Editing an antibody Fv against a Streptomycetaceae tetratricopeptide repeat protein

Target tetratricopeptide repeat protein: MRDAEDIDVRGRLHTARELLAEGREREAAELVEYVLAHRTGLPAEDMAGSCGLSARLLALRGEQVRAGLLADLAVWLARSGTPGPCQARAFLDRAHTLHLLGDCEQALACLRTARELAPGHVPAPAPWEEPAQAS

Starting Fv: VH: EVQLQQSGAELVKPGASVKLSCTSSGFDFSGYFYQWVKQRPEEGLEWIGRIFPYLGLIKYDPKFQGKATITVDTSSNTAYLQLNSLTSEDTALYYCTRGPPRPSKEPEYWGQGTLVTVSA VL: DIQMTQSPASLSASVGETVTITCRASGNIYKQLSWFQQKQGKSPQLLVYSASNLADGVPSRFSGSGSGTQYSLKINSLQPEDFGTYYCQHEFYLISTFGGGTKLEIK

Modelled complex:
Amino acid sequence: MRDAEDIDVRGRLHTARELLAEGREREAAELVEYVLAHRTGLPAEDMAGSCGLSARLLALRGEQVRAGLLADLAVWLARSGTPGPCQARAFLDRAHTLHLLGDCEQALACLRTARELAPGHVPAPAPWEEPAQAS
Amino acid sequence: EVQLQQSGAELVKPGASVKLSCTSSGFDFSGYFYQWVKQRPEEGLEWIGRIFPYLGLIKYDPKFQGKATITVDTSSNTAYLQLNSLTSEDTALYYCTRGPPRPSKEPEYWGQGTLVTVSA
Amino acid sequence: DIQMTQSPASLSASVGETVTITCRASGNIYKQLSWFQQKQGKSPQLLVYSASNLADGVPSRFSGSGSGTQYSLKINSLQPEDFGTYYCQHEFYLISTFGGGTKLEIK
Repeated sequence: MRDAEDIDVRGRLHTARELLAEGREREAAELVEYVLAHRTGLPAEDMAGSCGLSARLLALRGEQVRAGLLADLAVWLARSGTPGPCQARAFLDRAHTLHLLGDCEQALACLRTARELAPGHVPAPAPWEEPAQAS
Repeated sequence: EVQLQQSGAELVKPGASVKLSCTSSGFDFSGYFYQWVKQRPEEGLEWIGRIFPYLGLIKYDPKFQGKATITVDTSSNTAYLQLNSLTSEDTALYYCTRGPPRPSKEPEYWGQGTLVTVSA
Repeated sequence: DIQMTQSPASLSASVGETVTITCRASGNIYKQLSWFQQKQGKSPQLLVYSASNLADGVPSRFSGSGSGTQYSLKINSLQPEDFGTYYCQHEFYLISTFGGGTKLEIK
């Protein structure tokens, strides 16, 4: 039996990811903060998604230490569940976070891991992943 | 380098309660897992539970539910273990640990242990 | 809940030998397993995390391996300072459990 709040959490996270993709960072952050403030005891997959998105948003705000910690926590939480799209999402969130923090080598490693975990479910390559040029 | 300083030895009577402390040096107290581990004399390690303070994520081994309570005080960088209704089975050395969520490569630290002796 | 079976319970070996300690989980723990060394009278120290990653400062003669339900700690070229008790610990999902321990005596 699923709790109505569990459904609302996934909807809020989906919306927050769309807002982030549109550059609406403040609105995305408000939704993620609401989820984290109200959902102690969330299923591990939902907590992982929340932490991963929060990490990306914190990195955009320059909160480097906390962003790195939440990106790591997202992966740890996702590994406590079933391998597949949830783990891939956590590694993608970590990749974006590390890129924003300037760790491009580790960011690319995370991206490769996400593709291995869910080859048919990995989103389009991030803009920073494409080669800048062929010099 | 992080140091975990645990409170001193306790000598208590059966039926009493005790609260052990573990103070972490360093930055970012809330961003690490804090765990408590029991070791009875000449026996192995038993995991009691852990907390991730930033999100209040707490888990206990079922054997310790009702016996143990883990709390934190982030203003003093201190984790606590409270043990209730003490019996001779609770006589043990109690360790606290601090470790990061993996995949982090940061080290895991262990405190020196606090001896609790339950004696009539 | 996941049960951990650690073997052997005790082990005697000579300096220079290679030894292997194993842990078997009752279900898949997805490489979320750590190895610890406890020398007599001291706190446990982390040797390996996530099944195969060597902790900082641990000699390269230690190595971890495994996946699924089967995990091993290998100590190459045993040294006098390696005696003590070794524990595995899983951290999969809900609760954590230590193995029963392996007492390593060097002769």

The site is helical, with a hydrophobic strip of L69, L70, L73, W76 and L77 bordered by R66, D72, R79, S80 and R94. Target residues have no prefix. Binder residues carry H: or L: for the heavy or light chain and are numbered sequentially, not by an antibody scheme. All structures and outcomes here are model predictions, untested by experiment.

Initially, H:F33, H:R50, H:F52 and H:P101 gather around L73 and W76, with H:Y54 toward R66 and the light chain toward R79. Each round edits the parent sequence, meaning the best design so far.

Round 1 makes H:S104K in CDR-H3, where the serine grazes D72. With this edit, the binder is predicted to end up binding far worse. The model cannot place it reliably on the target. Lysine could in principle pair with D72, but nearby target arginines may make another positive charge unwelcome.

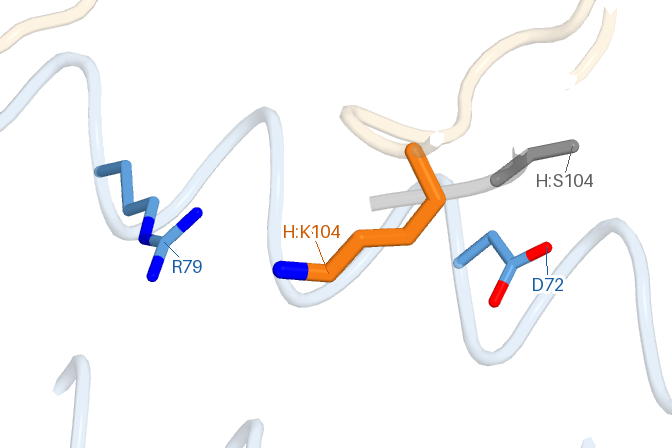
H:S104K overlaid on the parent pose near D72 and R79, with the old side chain gray, the new one orange and target residues blue. Here and below, any dashes link polar atoms that lie close in one sampled model; the text goes by what most predictions agree on, which may be fewer bonds.

Round 2 makes H:Y54R in CDR-H2, replacing a ring that rests against R66 and L70. For this variant, predicted binding deteriorates sharply, and no dependable pose emerges. Arginine likely sacrifices aromatic packing while bringing a like charge up to R66.

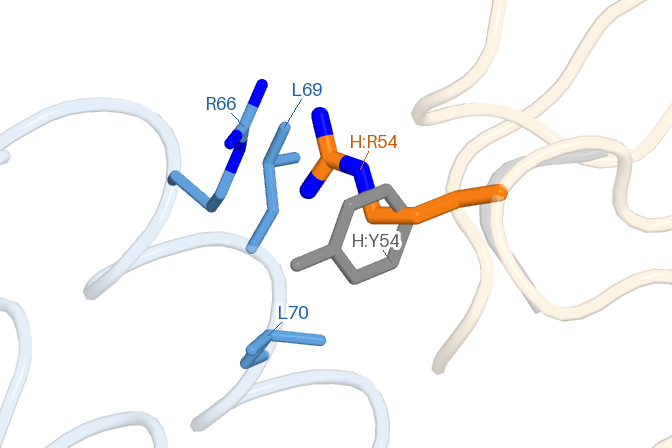
H:Y54R overlaid on the parent pose beside R66, L69 and L70.

Round 3 combines H:R50G/L:Q32R. H:R50 in CDR-H2 lies against W76, while L:Q32 in CDR-L1 contacts R79 and hydrogen-bonds to its backbone. The pair is a large loss for predicted binding, leaving the complex uncertain. Uncovering W76 and setting an arginine beside R79 are both plausible costs, which this round cannot separate.

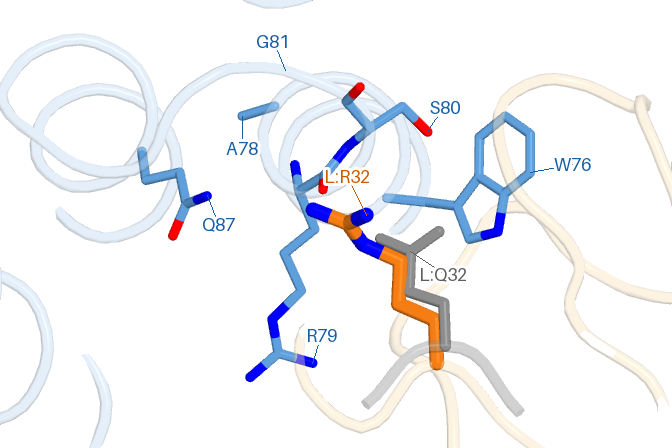
L:Q32R overlaid on the parent pose near W76, R79 and S80.

Round 4 makes H:L55I in CDR-H2, where leucine only brushes L36, M47, C51 and L73. Per the model, the edit probably boosts affinity, and it joins the parent sequence. Isoleucine settles against R39, M47 and L73, and its backbone hydrogen-bonds to R39. Elsewhere, H:D28 gains a salt bridge to R66. Branching closer to the backbone may fit this patch more snugly while keeping it hydrophobic.

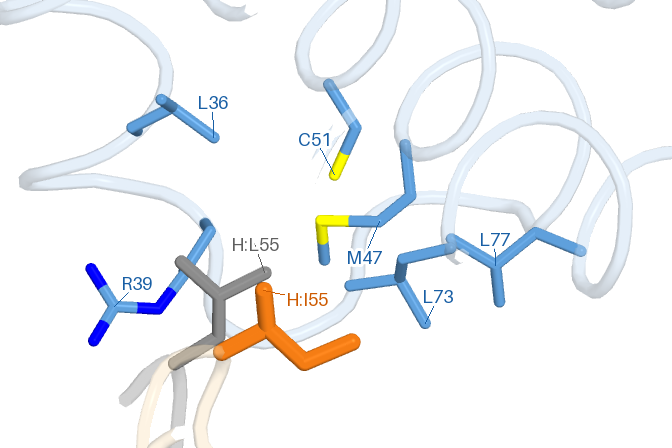
H:L55I among L36, R39, M47, C51 and L73.

Round 5 makes L:E91D in CDR-L3, shortening an acid that has only marginal contact with W76. The binder is expected to end up binding much worse, and its position on the target is unresolved. So faint an original contact does not explain so large an effect.

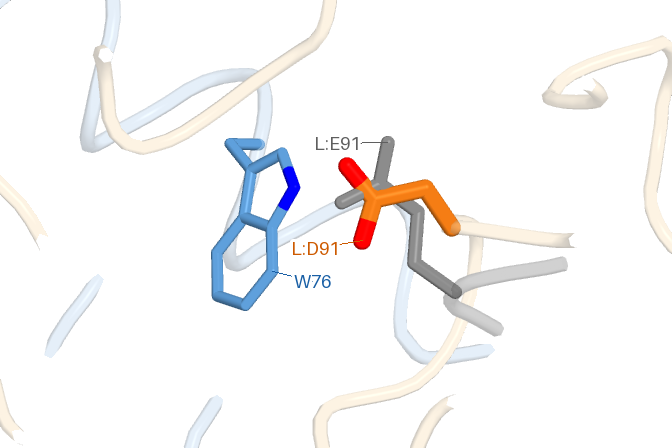
L:E91D overlaid on the parent pose next to W76.

Round 6 pairs L:F92Y/L:L94D in CDR-L3. The phenylalanine sits against S80 and G81, and the leucine against W76 and S80. For this variant, modelled binding deteriorates. L:Y92 merely skims R79 and G81, and L:D94 hardly reaches S80. Looser packing by this loop probably accounts for the decline in this parent, though neither edit is tested alone.

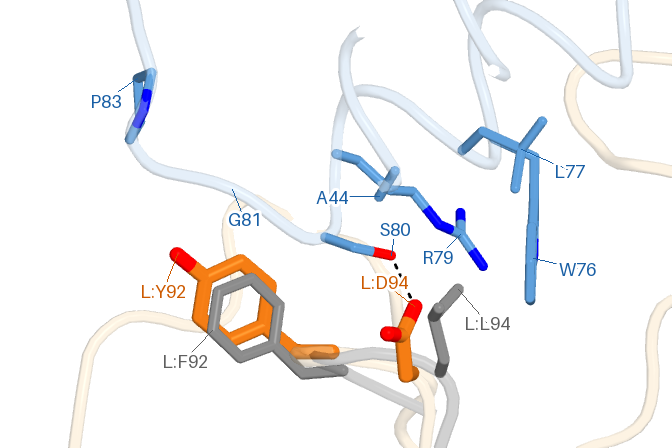
L:F92Y/L:L94D near W76, R79, S80 and G81.

Round 7 makes L:Q32K, changing only the CDR-L1 glutamine that leans on R79. The edit is a heavy loss for computed binding, with no trustworthy pose. Repulsion from R79 is a reasonable inference that also fits round 3, although losing the glutamine's particular fit may matter as much.

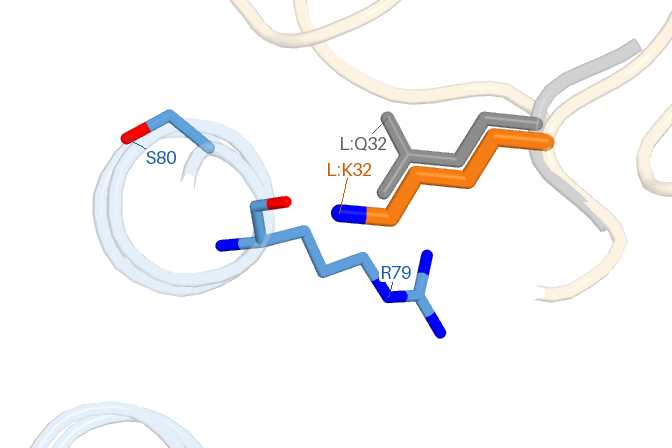
L:Q32K overlaid on the parent pose beside R79 and S80.

Round 8 combines H:F52L/H:S104G/L:Y93W. In the parent, H:F52 contacts L73, H:S104 grazes D72, and L:Y93 in CDR-L3 rests on S80. Per the model, the trio probably lowers affinity.

H:L52 still meets L73, H:G104 has no lasting contact, and L:W93 spreads over A44, E45, S80 and G81, its backbone hydrogen-bonding to S80. The pose shifts, adding a hydrogen bond from H:Y54 to R66 and a salt bridge from H:R102 to D72. However, the H:D28 salt bridge breaks, and H:P101 and H:P103 come off D72. The new contacts apparently do not repay what is displaced.

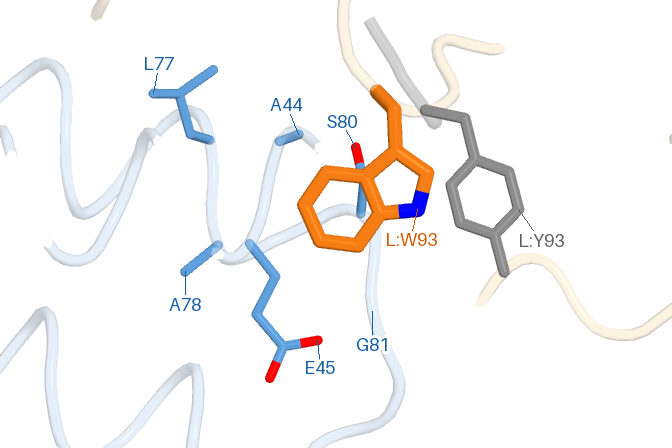
L:Y93W near A44, E45, S80 and G81, with the old binder overlaid on the new pose.

Round 9 pairs H:G31Y/H:S104Y. The CDR-H1 glycine scarcely meets L69, and the CDR-H3 serine scarcely meets D72. With these edits, the binder is predicted to end up binding better, and both enter the parent sequence.

H:Y31 lies against R66 and L70, while H:Y104 only brushes R94. H:Y32 gains packing with L69, H:F52 with L70 and H:I55 with C51. In exchange, H:Y54 leaves R66, H:P101 leaves W76 and H:P103 leaves D72. A ring filling the space beside L70 is an appealing explanation, but the credit belongs to the pair.

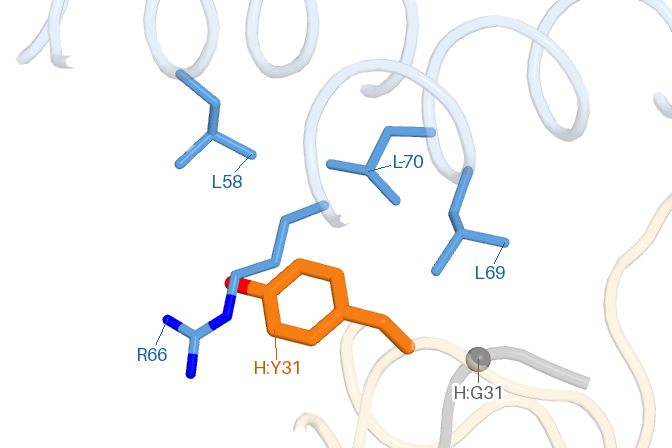
H:G31Y beside L58, R66, L69 and L70.

Round 10 makes H:P101V in CDR-H3, where proline presses against D72 and L73. For this variant, predicted binding deteriorates severely. The pose moves so that valine meets L69 instead. H:Y31 picks up L69 and H:P103 picks up W76, but H:R50 loses W76. Since valine is also nonpolar, the proline's ring shape and backbone restraint are probably what hold the loop in place.

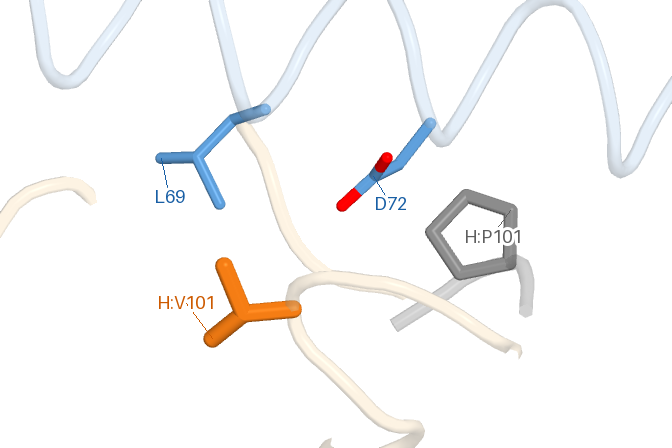
H:P101V near L69 and D72, with the old binder overlaid on the new pose.

Round 11 combines H:P101H/L:L94V, changing the same proline on D72 and L73 and a leucine now touching W76 and L77. The combination is a major loss for predicted binding. Histidine finds no stable contact, and valine keeps only W76. H:F33 loses L73 and H:F52 loses L70, which seems to outweigh relief of a like-charge approach between H:R102 and R94. Round 10 makes the proline the likelier cause, without excluding the valine.

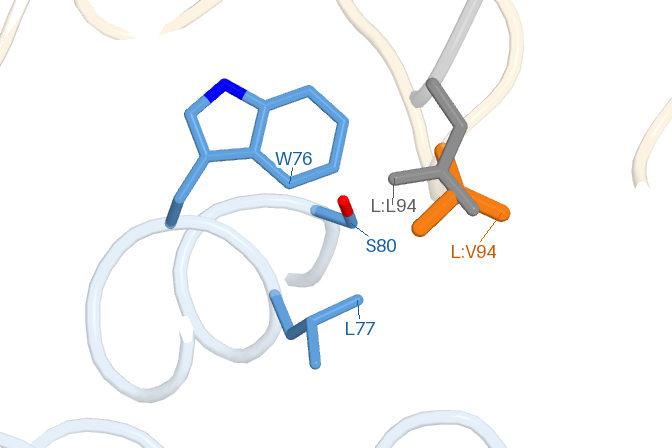
L:L94V beside W76, L77 and S80.

Round 12 combines L:E91D/L:F92Y/L:L94D. In the current parent, L:E91 hydrogen-bonds to W76, L:F92 has no persistent contact, and L:L94 touches W76 and L77. Per the model, the set probably boosts affinity, and all three edits are carried forward.

The backbone of L:D91 hydrogen-bonds to W76, while L:Y92 lies along R79 and hydrogen-bonds to that residue's backbone. L:D94 only grazes W76, but L:Y93 takes over the packing on W76 and L77. H:I55 loses C51, and H:R102 no longer rests on D72. These same edits hurt in rounds 5 and 6, so they may reshape the loop cooperatively, or they may depend on the heavy-chain tyrosines added since.

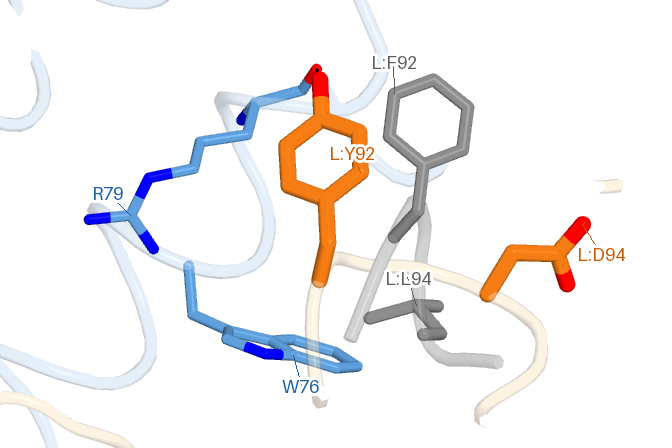
L:F92Y/L:L94D near W76 and R79, with the old binder overlaid on the new pose.

Round 13 pairs H:E106F/L:Q32Y. The CDR-H3 glutamate lightly touches V65, and the glutamine rests on R79. The binder is expected to end up binding far worse, and no convincing pose is found. Tyrosine is uncharged, so any cost at L:32 would more likely come from bulk or fit. Removing an acid near an arginine-rich site could also contribute.

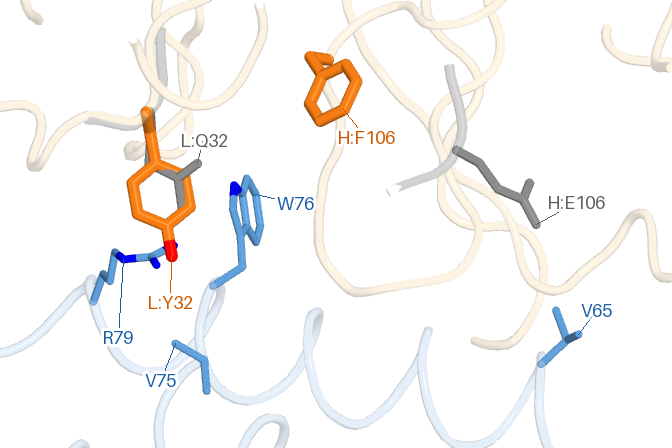
H:E106F/L:Q32Y overlaid on the parent pose near V65, V75, W76 and R79.

Round 14 pairs H:D28R/H:G56F. The CDR-H1 aspartate forms the salt bridge with R66, while the CDR-H2 glycine makes no regular contact. For this variant, computed binding deteriorates greatly, and the placement becomes unreliable. Charge reversal likely turns attraction to R66 into repulsion, though replacing glycine may also strain its loop.

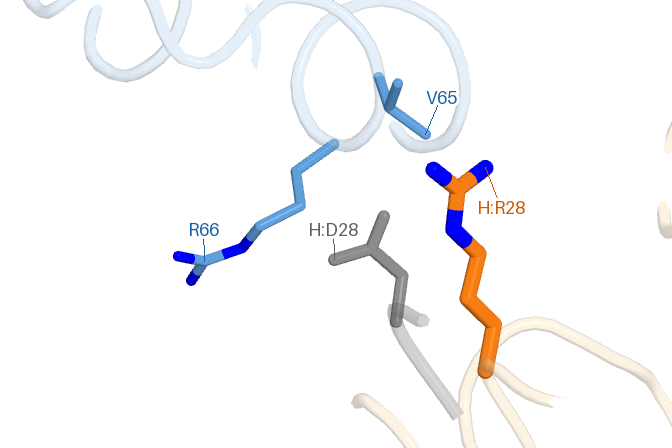
H:D28R beside V65 and R66.

Round 15 makes H:Y31Q/H:Y32V/H:F33L across CDR-H1. H:Y31 covers R66 and L70, H:Y32 covers L69, and H:F33 covers L73 and W76. The triple edit is a large loss for modelled binding, with no well-defined complex. The smaller side chains probably cannot cover the hydrophobic strip as the rings do, although their individual shares are unknown.

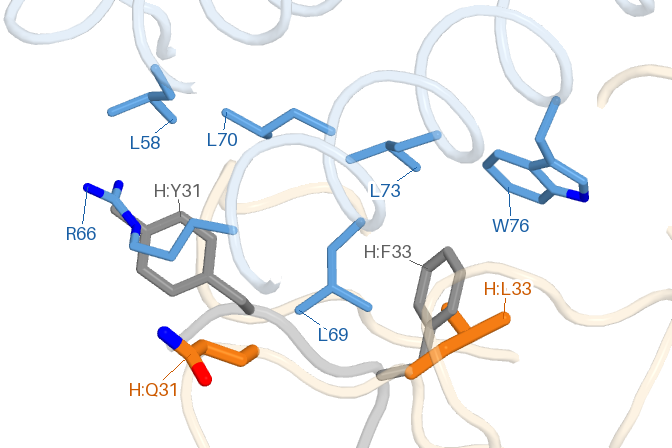
H:Y31Q/H:F33L near R66, L69, L70, L73 and W76.

The best design overall comes from round 12 and carries H:G31Y/H:L55I/H:S104Y/L:E91D/L:F92Y/L:L94D. It is predicted to bind far better than the starting Fv, with a confidently modelled interface.

Final Fv: VH: EVQLQQSGAELVKPGASVKLSCTSSGFDFSYYFYQWVKQRPEEGLEWIGRIFPYIGLIKYDPKFQGKATITVDTSSNTAYLQLNSLTSEDTALYYCTRGPPRPYKEPEYWGQGTLVTVSA VL: DIQMTQSPASLSASVGETVTITCRASGNIYKQLSWFQQKQGKSPQLLVYSASNLADGVPSRFSGSGSGTQYSLKINSLQPEDFGTYYCQHDYYDISTFGGGTKLEIK

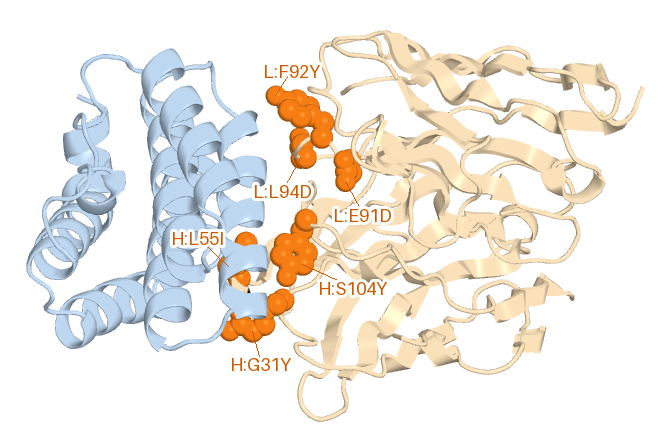
The whole final complex, with the target pale blue, the binder pale orange and side chains that differ from the start as orange spheres.

For this target, the predictions favor broad aromatic coverage of L69, L70, L73 and W76 by H:Y31, H:Y32, H:F33, H:F52 and H:Y54. They also favor a beta-branched hydrophobe at H:55 against M47 and L73, with H:R50 and H:L57 resting on W76. In CDR-H3, the preferred design keeps proline at H:101 and has tyrosine at H:104, which ends up against G68, L69 and D72 with a backbone hydrogen bond to D72.

At the edges, the predictions favor an acid at H:28 facing R66 and a neutral glutamine at L:32 beside R79. L:D91, L:Y92 and L:D94 are best treated as a set, alongside L:Y93 on W76, L77 and S80. The changes to avoid, on the same predicted evidence, are new positive charges near the target's arginines, loss of the H:101 proline, and wholesale removal of the rings over the hydrophobic strip.